Designing a minibinder against a dinitrogenase iron-molybdenum cofactor biosynthesis domain

A surface built largely of small side chains offers a binder little to grip. The site on this target, a dinitrogenase iron-molybdenum cofactor biosynthesis domain-containing protein from Thermotogota, mixes glycine and alanine with a few larger residues, so a binder must find nonpolar contact while satisfying the polar groups it covers. All structures and outcomes here are computed: a prediction, rather than an assay, decides how each design fares.

Target sequence: MKVLVTAEGDTAQASVCGRLARAPYFLIYDTQTEQWTSYANPYQQEHGMGSRFAQFAAQKGVQVVLGAAPGPNAKAALDTLGIKFALATGVTAQEALSQYLATHA

Starting binder, 73 residues: SLPVENLTPEERRERRRIRNFYVPRLSKMVKILTERRKNTSSKKEKEKLRKIIEILRGLFIYVMIKYDAGEDD

Modelled complex:
């Protein structure tokens, strides 16, 4: 299972970003390999960020997104693509992941 | 297709019209077929539904991106 966390930096110790689709980094944890992979957000476009975020997550095989609340377009796209969302704020990416897995494992 | 920043008002209106027609319909079709897939016991039927759902999800994302009118959430 792959879990995406939107973050302010490129390591699991970075804070979860207060923006979902506009976060500077997307951190993906693979529960099978137990490894994080970081991606700098490739989109600096003013439009379509919610849809492009959801497409990115789907293309990486992400099943769960942790972060700030999605806007309407991101929420609709995640729902239609079957990607789950859970709110995570005020924590590091590692903390968000650990809390999610403890309650959904 | 033109970048969103170069669209005329008429081109934006046409993209929005197309998107507003197809996006909610594709989303509904995915929801209906997802529910049907949950409720069937046939492994063969589940696999057929999975493939159809994947196609519809692809079309949904295609429309969302291709007919982006410059409004974002």
């Amino acid at each position: 299972m792959k879990v995406l966390v939107t973050a302010e930096g490129d390591t699991a110790q970075a804070s979860v970003c207060g923006r979902l689709a506009r976060a500077p980094y997307f951190l993906i944890y693979d529960t099978q390999t137990e490894q994080w992979t970081s991606y700098a957000n490739p989109y600096q476009q003013e439009h379509g960020m919610g849809s492009r975020f959801a497409q990115f997550a789907a293309q990486k095989g992400v099943q769960v997104v942790l972060g700030a609340a999605p806007g309407p377009n991101a929420k609709a796209a995640l729902d239609t693509l079957g990607i789950k969302f859970a709110l995570a704020t005020g924590v590091t990416a590692q903390e968000a992941l650990s809390q999610y897995l403890a309650t959904h494992a | 297709s033109l970048p969103v920043e170069n669209l005329t008002p008429e081109e934006r209106r046409e993209r929005r019209r197309i998107r507003n027609f197809y996006v909610p319909r594709l989303s509904k079709m995915v929801k209906i077929l997802t529910e049907r897939r949950k409720n069937t016991s046939s492994k063969k039927e589940k696999e057929k539904l999975r493939k159809i759902i994947e196609i519809l999800r692809g079309l949904f994302i295609y429309v969302m991106i291709k007919y982006d009118a410059g409004e974002d959430d």

In the starting model, the binder's second helix lays Arg57, Phe60, Ile61, Met64 and Ile65 across the target's helices. Its first helix meets target Thr80, and its loops reach target His47 and Gly48. Each round mutates the current lead, initially this design.

Round 1. The mutation R57Q is predicted to be a neutral change. Like arginine, glutamine at this second-helix position hydrogen-bonds to the backbone of target Thr80 and rests against Leu81, suggesting that the positive charge is dispensable. The starting design remains the lead.

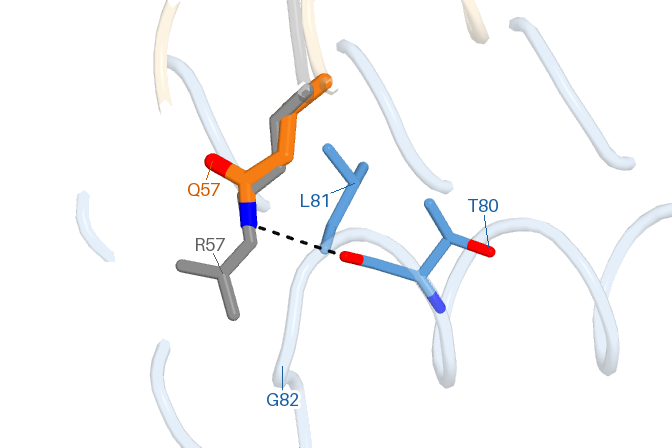
R57Q near target Thr80 and Leu81, with the old side chain gray, the new one orange and target residues blue. In every panel, a dashed line is a polar contact in that particular model; only those that persist from model to model count as bonds in the text.

Round 2. With F60I, the binder's predicted hold loosens sharply. Phe60, in the second helix, lies against target Ala77 and Thr80, whereas the isoleucine variant has no reliable modelled placement. A broad ring probably covers these small side chains better than a shorter, branched group can.

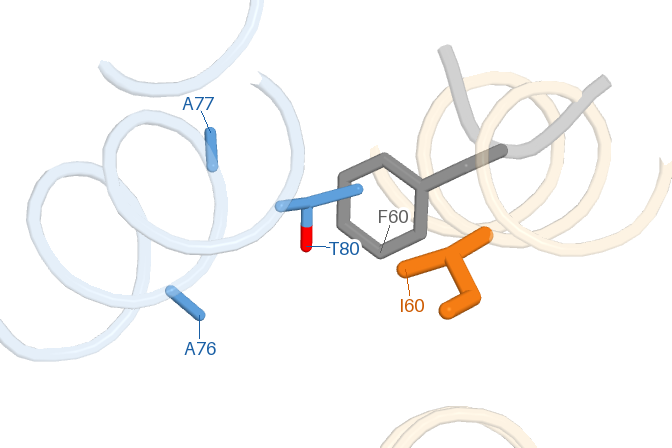
F60I beside target Ala76, Ala77 and Thr80.

Round 3. Between the current lead and the D68E variant, neither is predicted to bind better. In the binder's C-terminal loop, Asp68 hydrogen-bonds to the backbone of target Gly48. The longer glutamate instead leans on target His47 and Gly48, apparently an even trade.

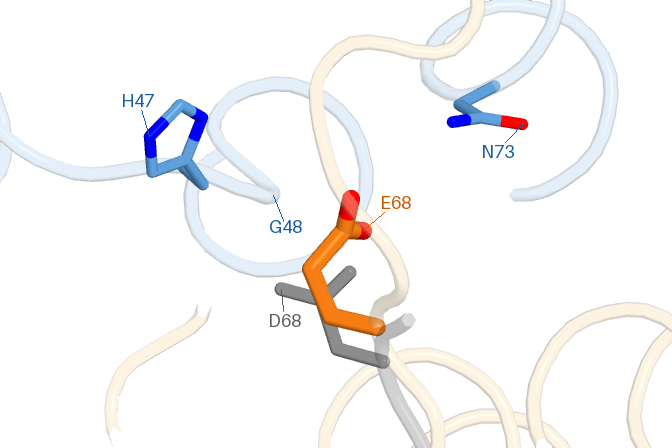
D68E near target His47, Gly48 and Asn73.

Round 4. The variant carrying I61Y, M64S and D73M performs far worse than the current lead in prediction and cannot be positioned with confidence. In the lead, Ile61 contacts target Gln55 and Leu81, Met64 contacts target Ser51, and the terminal Asp73 only grazes the site. Disrupted helix packing is plausible, but no single mutation can be blamed.

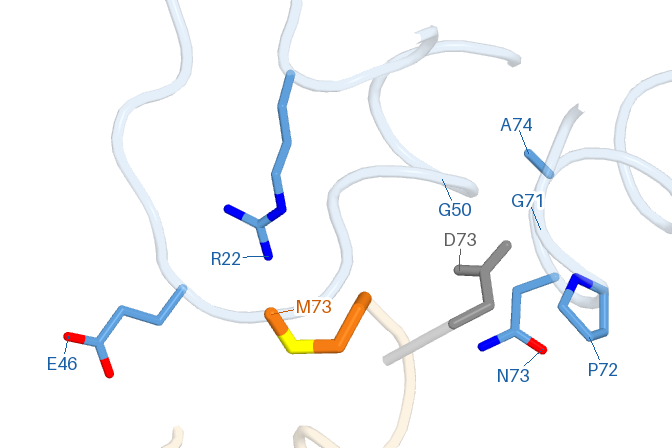
D73M near target Gly50, Pro72, Asn73 and Ala74, with the variant laid onto the earlier design's pose.

Round 5. When N6E, R57Q and D72E are applied, binding is expected to strengthen. Binder position 6 makes no lasting contact before or after, and Gln57 preserves arginine's contacts. Where Asp72 only brushed the target, Glu72 forms a backbone hydrogen bond with target Asn73. Binder Ile65 also reaches target Arg52, as it did with R57Q alone. Since that mutation was neutral, the gain probably involves one or both of the others. All three enter the new lead.

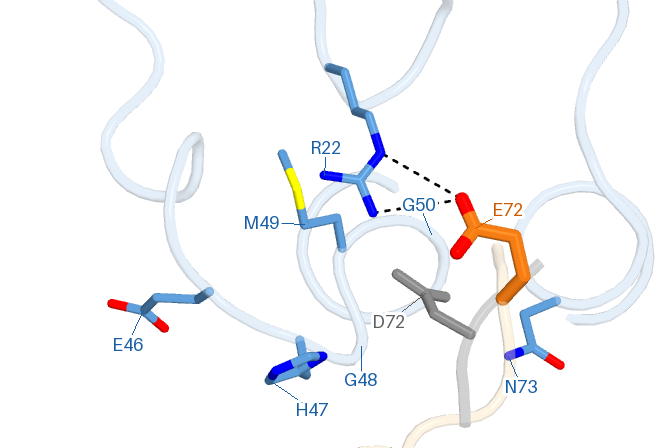
D72E near target Arg22, His47 and Asn73.

Round 6. For E71D, predicted affinity is similar to the current lead's. Either acid at this binder loop position only skims target Asn73, so its length seems to matter little. Binder Asp68 gains a hydrogen bond to the target's Gly48 backbone, but the lead stays.

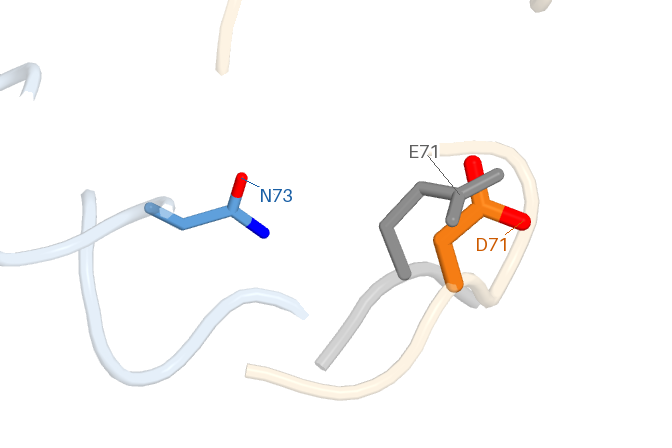
E71D beside target Asn73.

Round 7. E5L amounts to a neutral change in the model. In the binder's N-terminal loop, Glu5 hydrogen-bonds to target His47, while leucine lies against it. Histidine can accommodate polar and nonpolar partners, which may explain the tie.

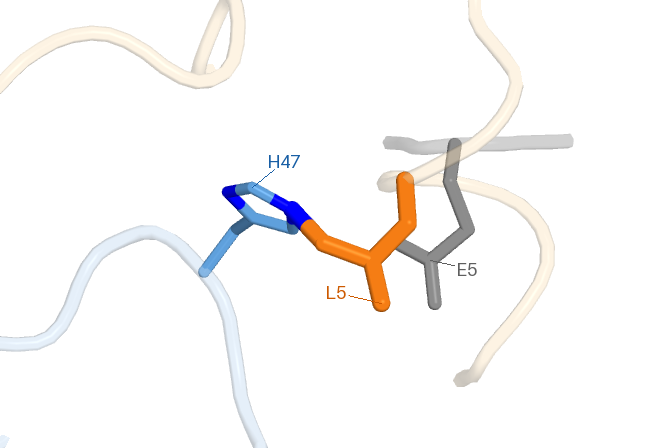
E5L beside target His47.

Round 8. With V23A, the computed grip on the target tightens greatly. Neither valine nor alanine at this first-helix position makes sustained target contact, and the new packing of binder Asp68 against target Gly48 hardly explains so large a gain. Alanine favors helices more than valine does, so an effect through the binder's own fold is possible. This variant becomes the lead.

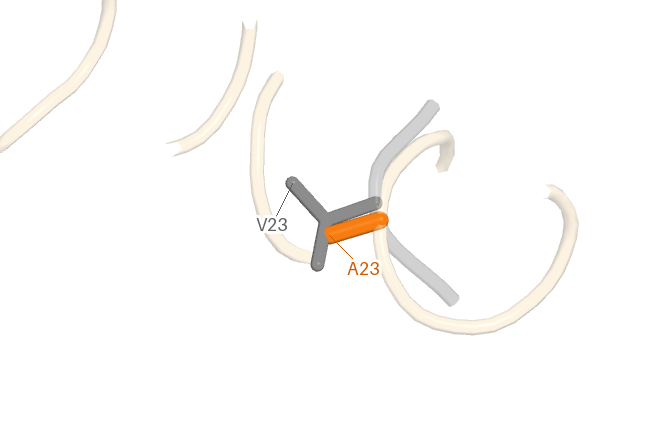
V23A, with no target residue close enough to be drawn.

Round 9. Of the current lead and the variant with E5Q, F60L and E72Y, the lead is by far the better predicted binder. Phe60 spans target Ala76, Ala77 and Thr80, whereas Leu60 meets Thr80 and Leu81 in a shifted pose. Gln5 loses a faint contact with target His47, which Tyr72 now touches. Binder Val30 leaves target Thr80, and hydrogen bonds around that residue rearrange. Given round 2, loss of the ring is the likeliest cause, though it is not isolated here.

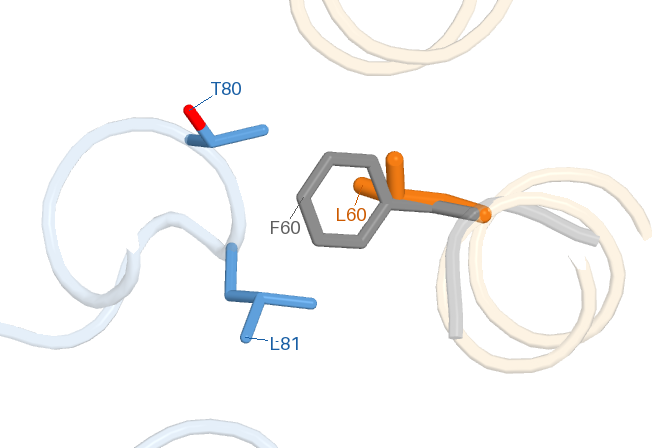
F60L near target Thr80 and Leu81, with the old binder laid onto the new pose.

Round 10. Tried on the current lead, E71D performs on par with it in prediction. Glu71 has no persistent contact, and Asp71 just brushes target Asn73. A new backbone hydrogen bond between binder Asp73 and target Asn73 brings no evident advantage.

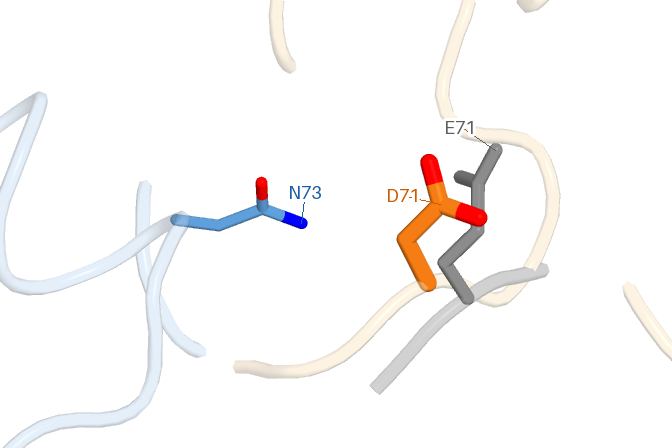
E71D with target Asn73 alongside.

Round 11. When F60M, M64E and G70S are introduced, binding should weaken severely, and the model finds no dependable arrangement. The lead's Phe60 covers the target's alanines and its Met64 now touches target Asn73, while Gly70 has no stable contact. Losing the ring and placing a charge at the interface could each be costly.

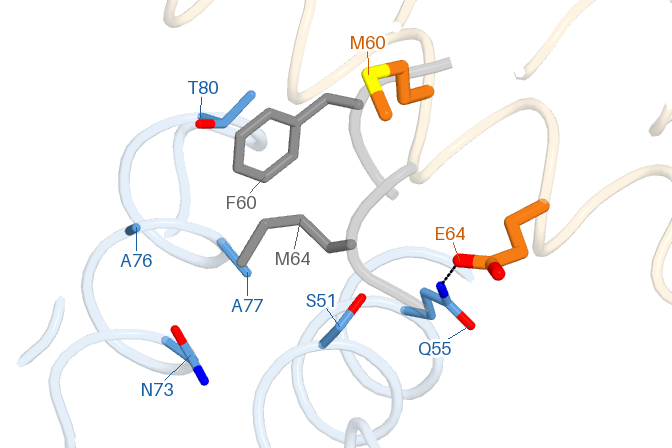
F60M and M64E near target Ser51, Asn73, Ala76, Ala77 and Thr80.

Round 12. With F60Y, I61N and G70A, predicted affinity is far lower, and the binder's placement is uncertain. Tyrosine adds a hydroxyl to the ring that faced the target's alanines, and asparagine puts an amide where isoleucine met target Leu81. Burying polar groups may be the problem, but these effects cannot be separated from each other or from G70A.

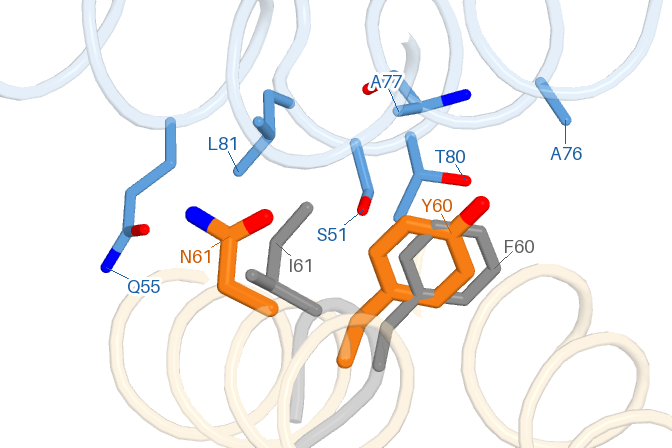
F60Y and I61N near target Gln55, Ala77, Thr80 and Leu81.

Round 13. The computed effect of N20D is neutral. Neither residue at this first-helix position engages the target, which probably explains why the added charge is tolerated.

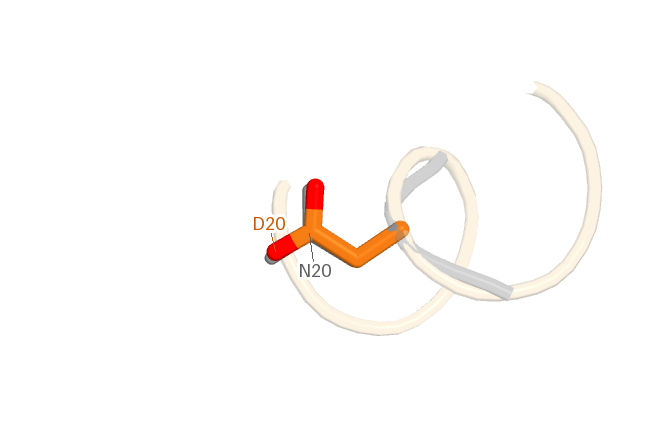
N20D, with no target residue near enough to appear.

Round 14. With Q57L, the modelled hold is essentially unchanged. Leucine gives up the hydrogen bond to the target's Thr80 backbone but nestles against Thr80 and Leu81. Binder Lys31 gains a salt bridge to target Asp79 and binder Asp68 a hydrogen bond to target Asn73, while Phe60 and Ile61 lose some packing. These changes may offset one another.

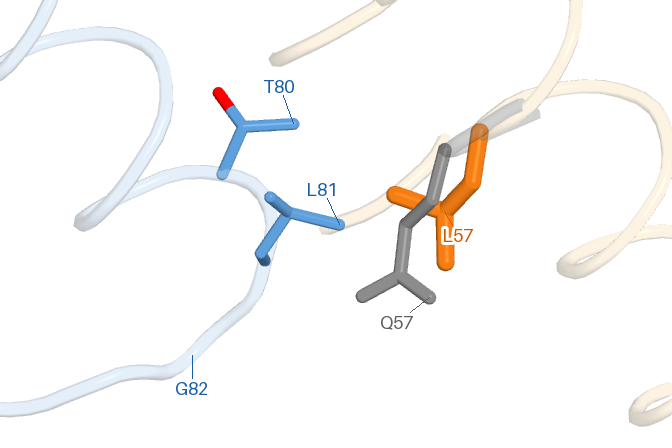
Q57L near target Thr80, Leu81 and Gly82.

Round 15. Between the E5A variant and the current lead, the prediction favors neither. Alanine drops the slight contact of binder Glu5 with target His47, and binder Glu72 gains a salt bridge to target Arg22. Both interactions appear peripheral.

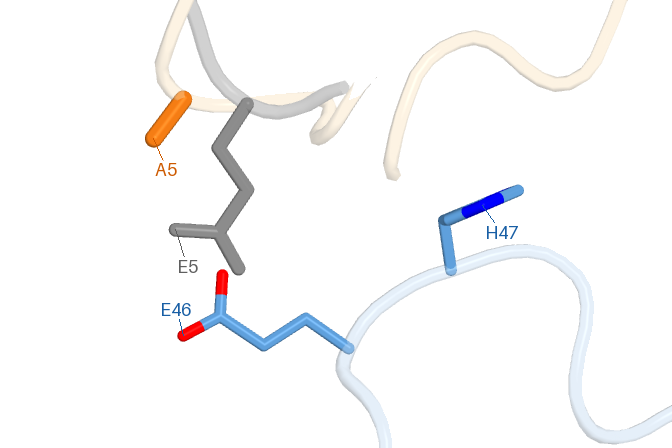
E5A near target Glu46 and His47.

Round 16. The variant with E35R, E54K and I65L is predicted to perform about as well as the current lead. The two charge reversals, one in each binder helix, make no regular target contact. Leu65 keeps isoleucine's contacts with target Ser51 and Arg52 and adds Gly48, which binder Asp68 stops leaning on. New polar contacts from the binder's loops yield no net gain.

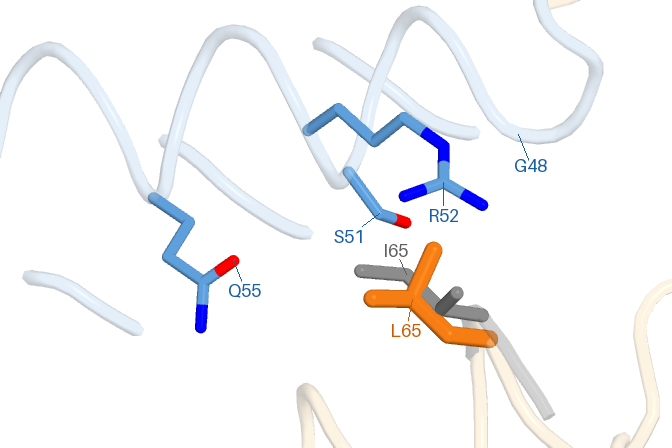
I65L near target Gly48, Ser51, Arg52 and Gln55.

Round 17. When D68A is applied, binding is expected to remain much the same. Alanine still touches target His47 but loses aspartate's packing and hydrogen bond at Gly48, while binder Glu5 gains a backbone hydrogen bond with His47. As in round 3, the bond to Gly48 seems expendable.

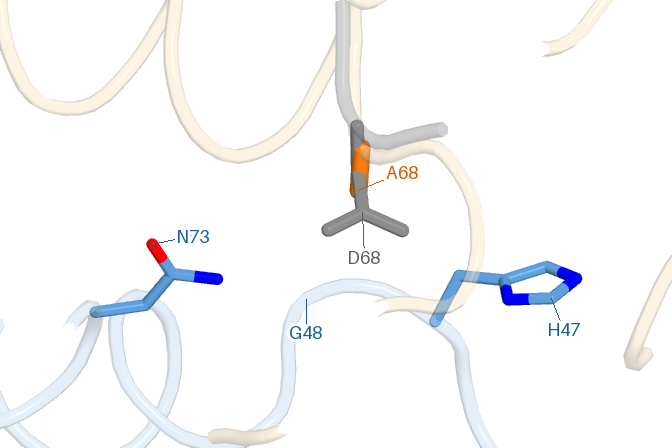
D68A near target His47, Gly48 and Asn73.

Round 18. For E5Y, computed affinity is comparable to the current lead's. Glutamate only grazes target His47, and the larger tyrosine finds no lasting partner, so the lead stands.

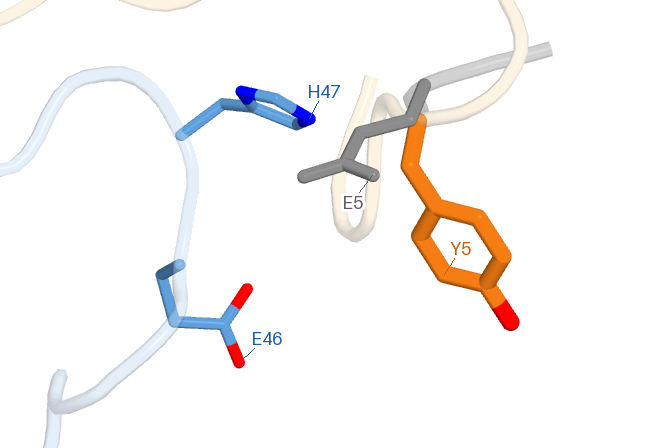
E5Y near target Glu46 and His47.

The best design is the lead from round 8, carrying N6E, V23A, R57Q and D72E. Its interface is modelled with confidence, and it is predicted to bind far better than the starting design.

Final binder: SLPVEELTPEERRERRRIRNFYAPRLSKMVKILTERRKNTSSKKEKEKLRKIIEILQGLFIYVMIKYDAGEED

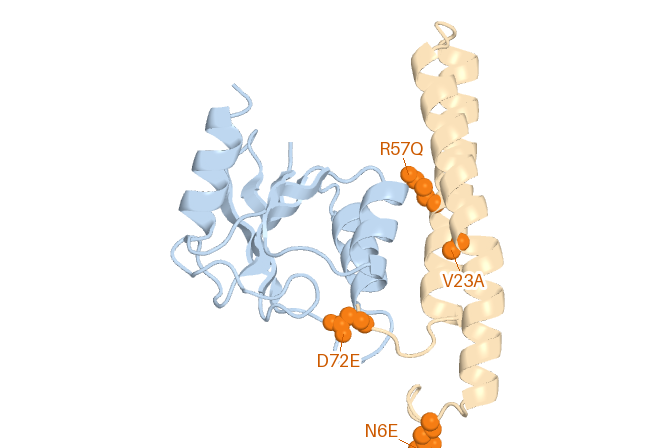
The final complex, with the target pale blue, the binder pale orange and side chains that differ from the start shown as orange spheres.

The predictions favor a nonpolar second-helix face centered on binder Phe60, covering target Ala76, Ala77 and Thr80. Binder Ile61 and Met64 flank it and are prudent to keep, although they were changed only in combinations. Position 57 accepts arginine, glutamine or leucine beside target Leu81, and position 65 appears to accept isoleucine or leucine against target Ser51 and Arg52. Binder Ser27 and Val30 also meet target Thr80, Val4 touches target His47, and Asp73 hydrogen-bonds to the backbone of target Met49, Gly50 and Ala74, though none was tested alone.

Away from that face, the predictions favor alanine over valine at binder position 23, and glutamates at 6 and 72 as introduced alongside Gln57. Loop positions 5, 68 and 71 tolerate substitution without evident reward. The changes to avoid are replacing Phe60 and, more tentatively, putting polar side chains at 61 or 64.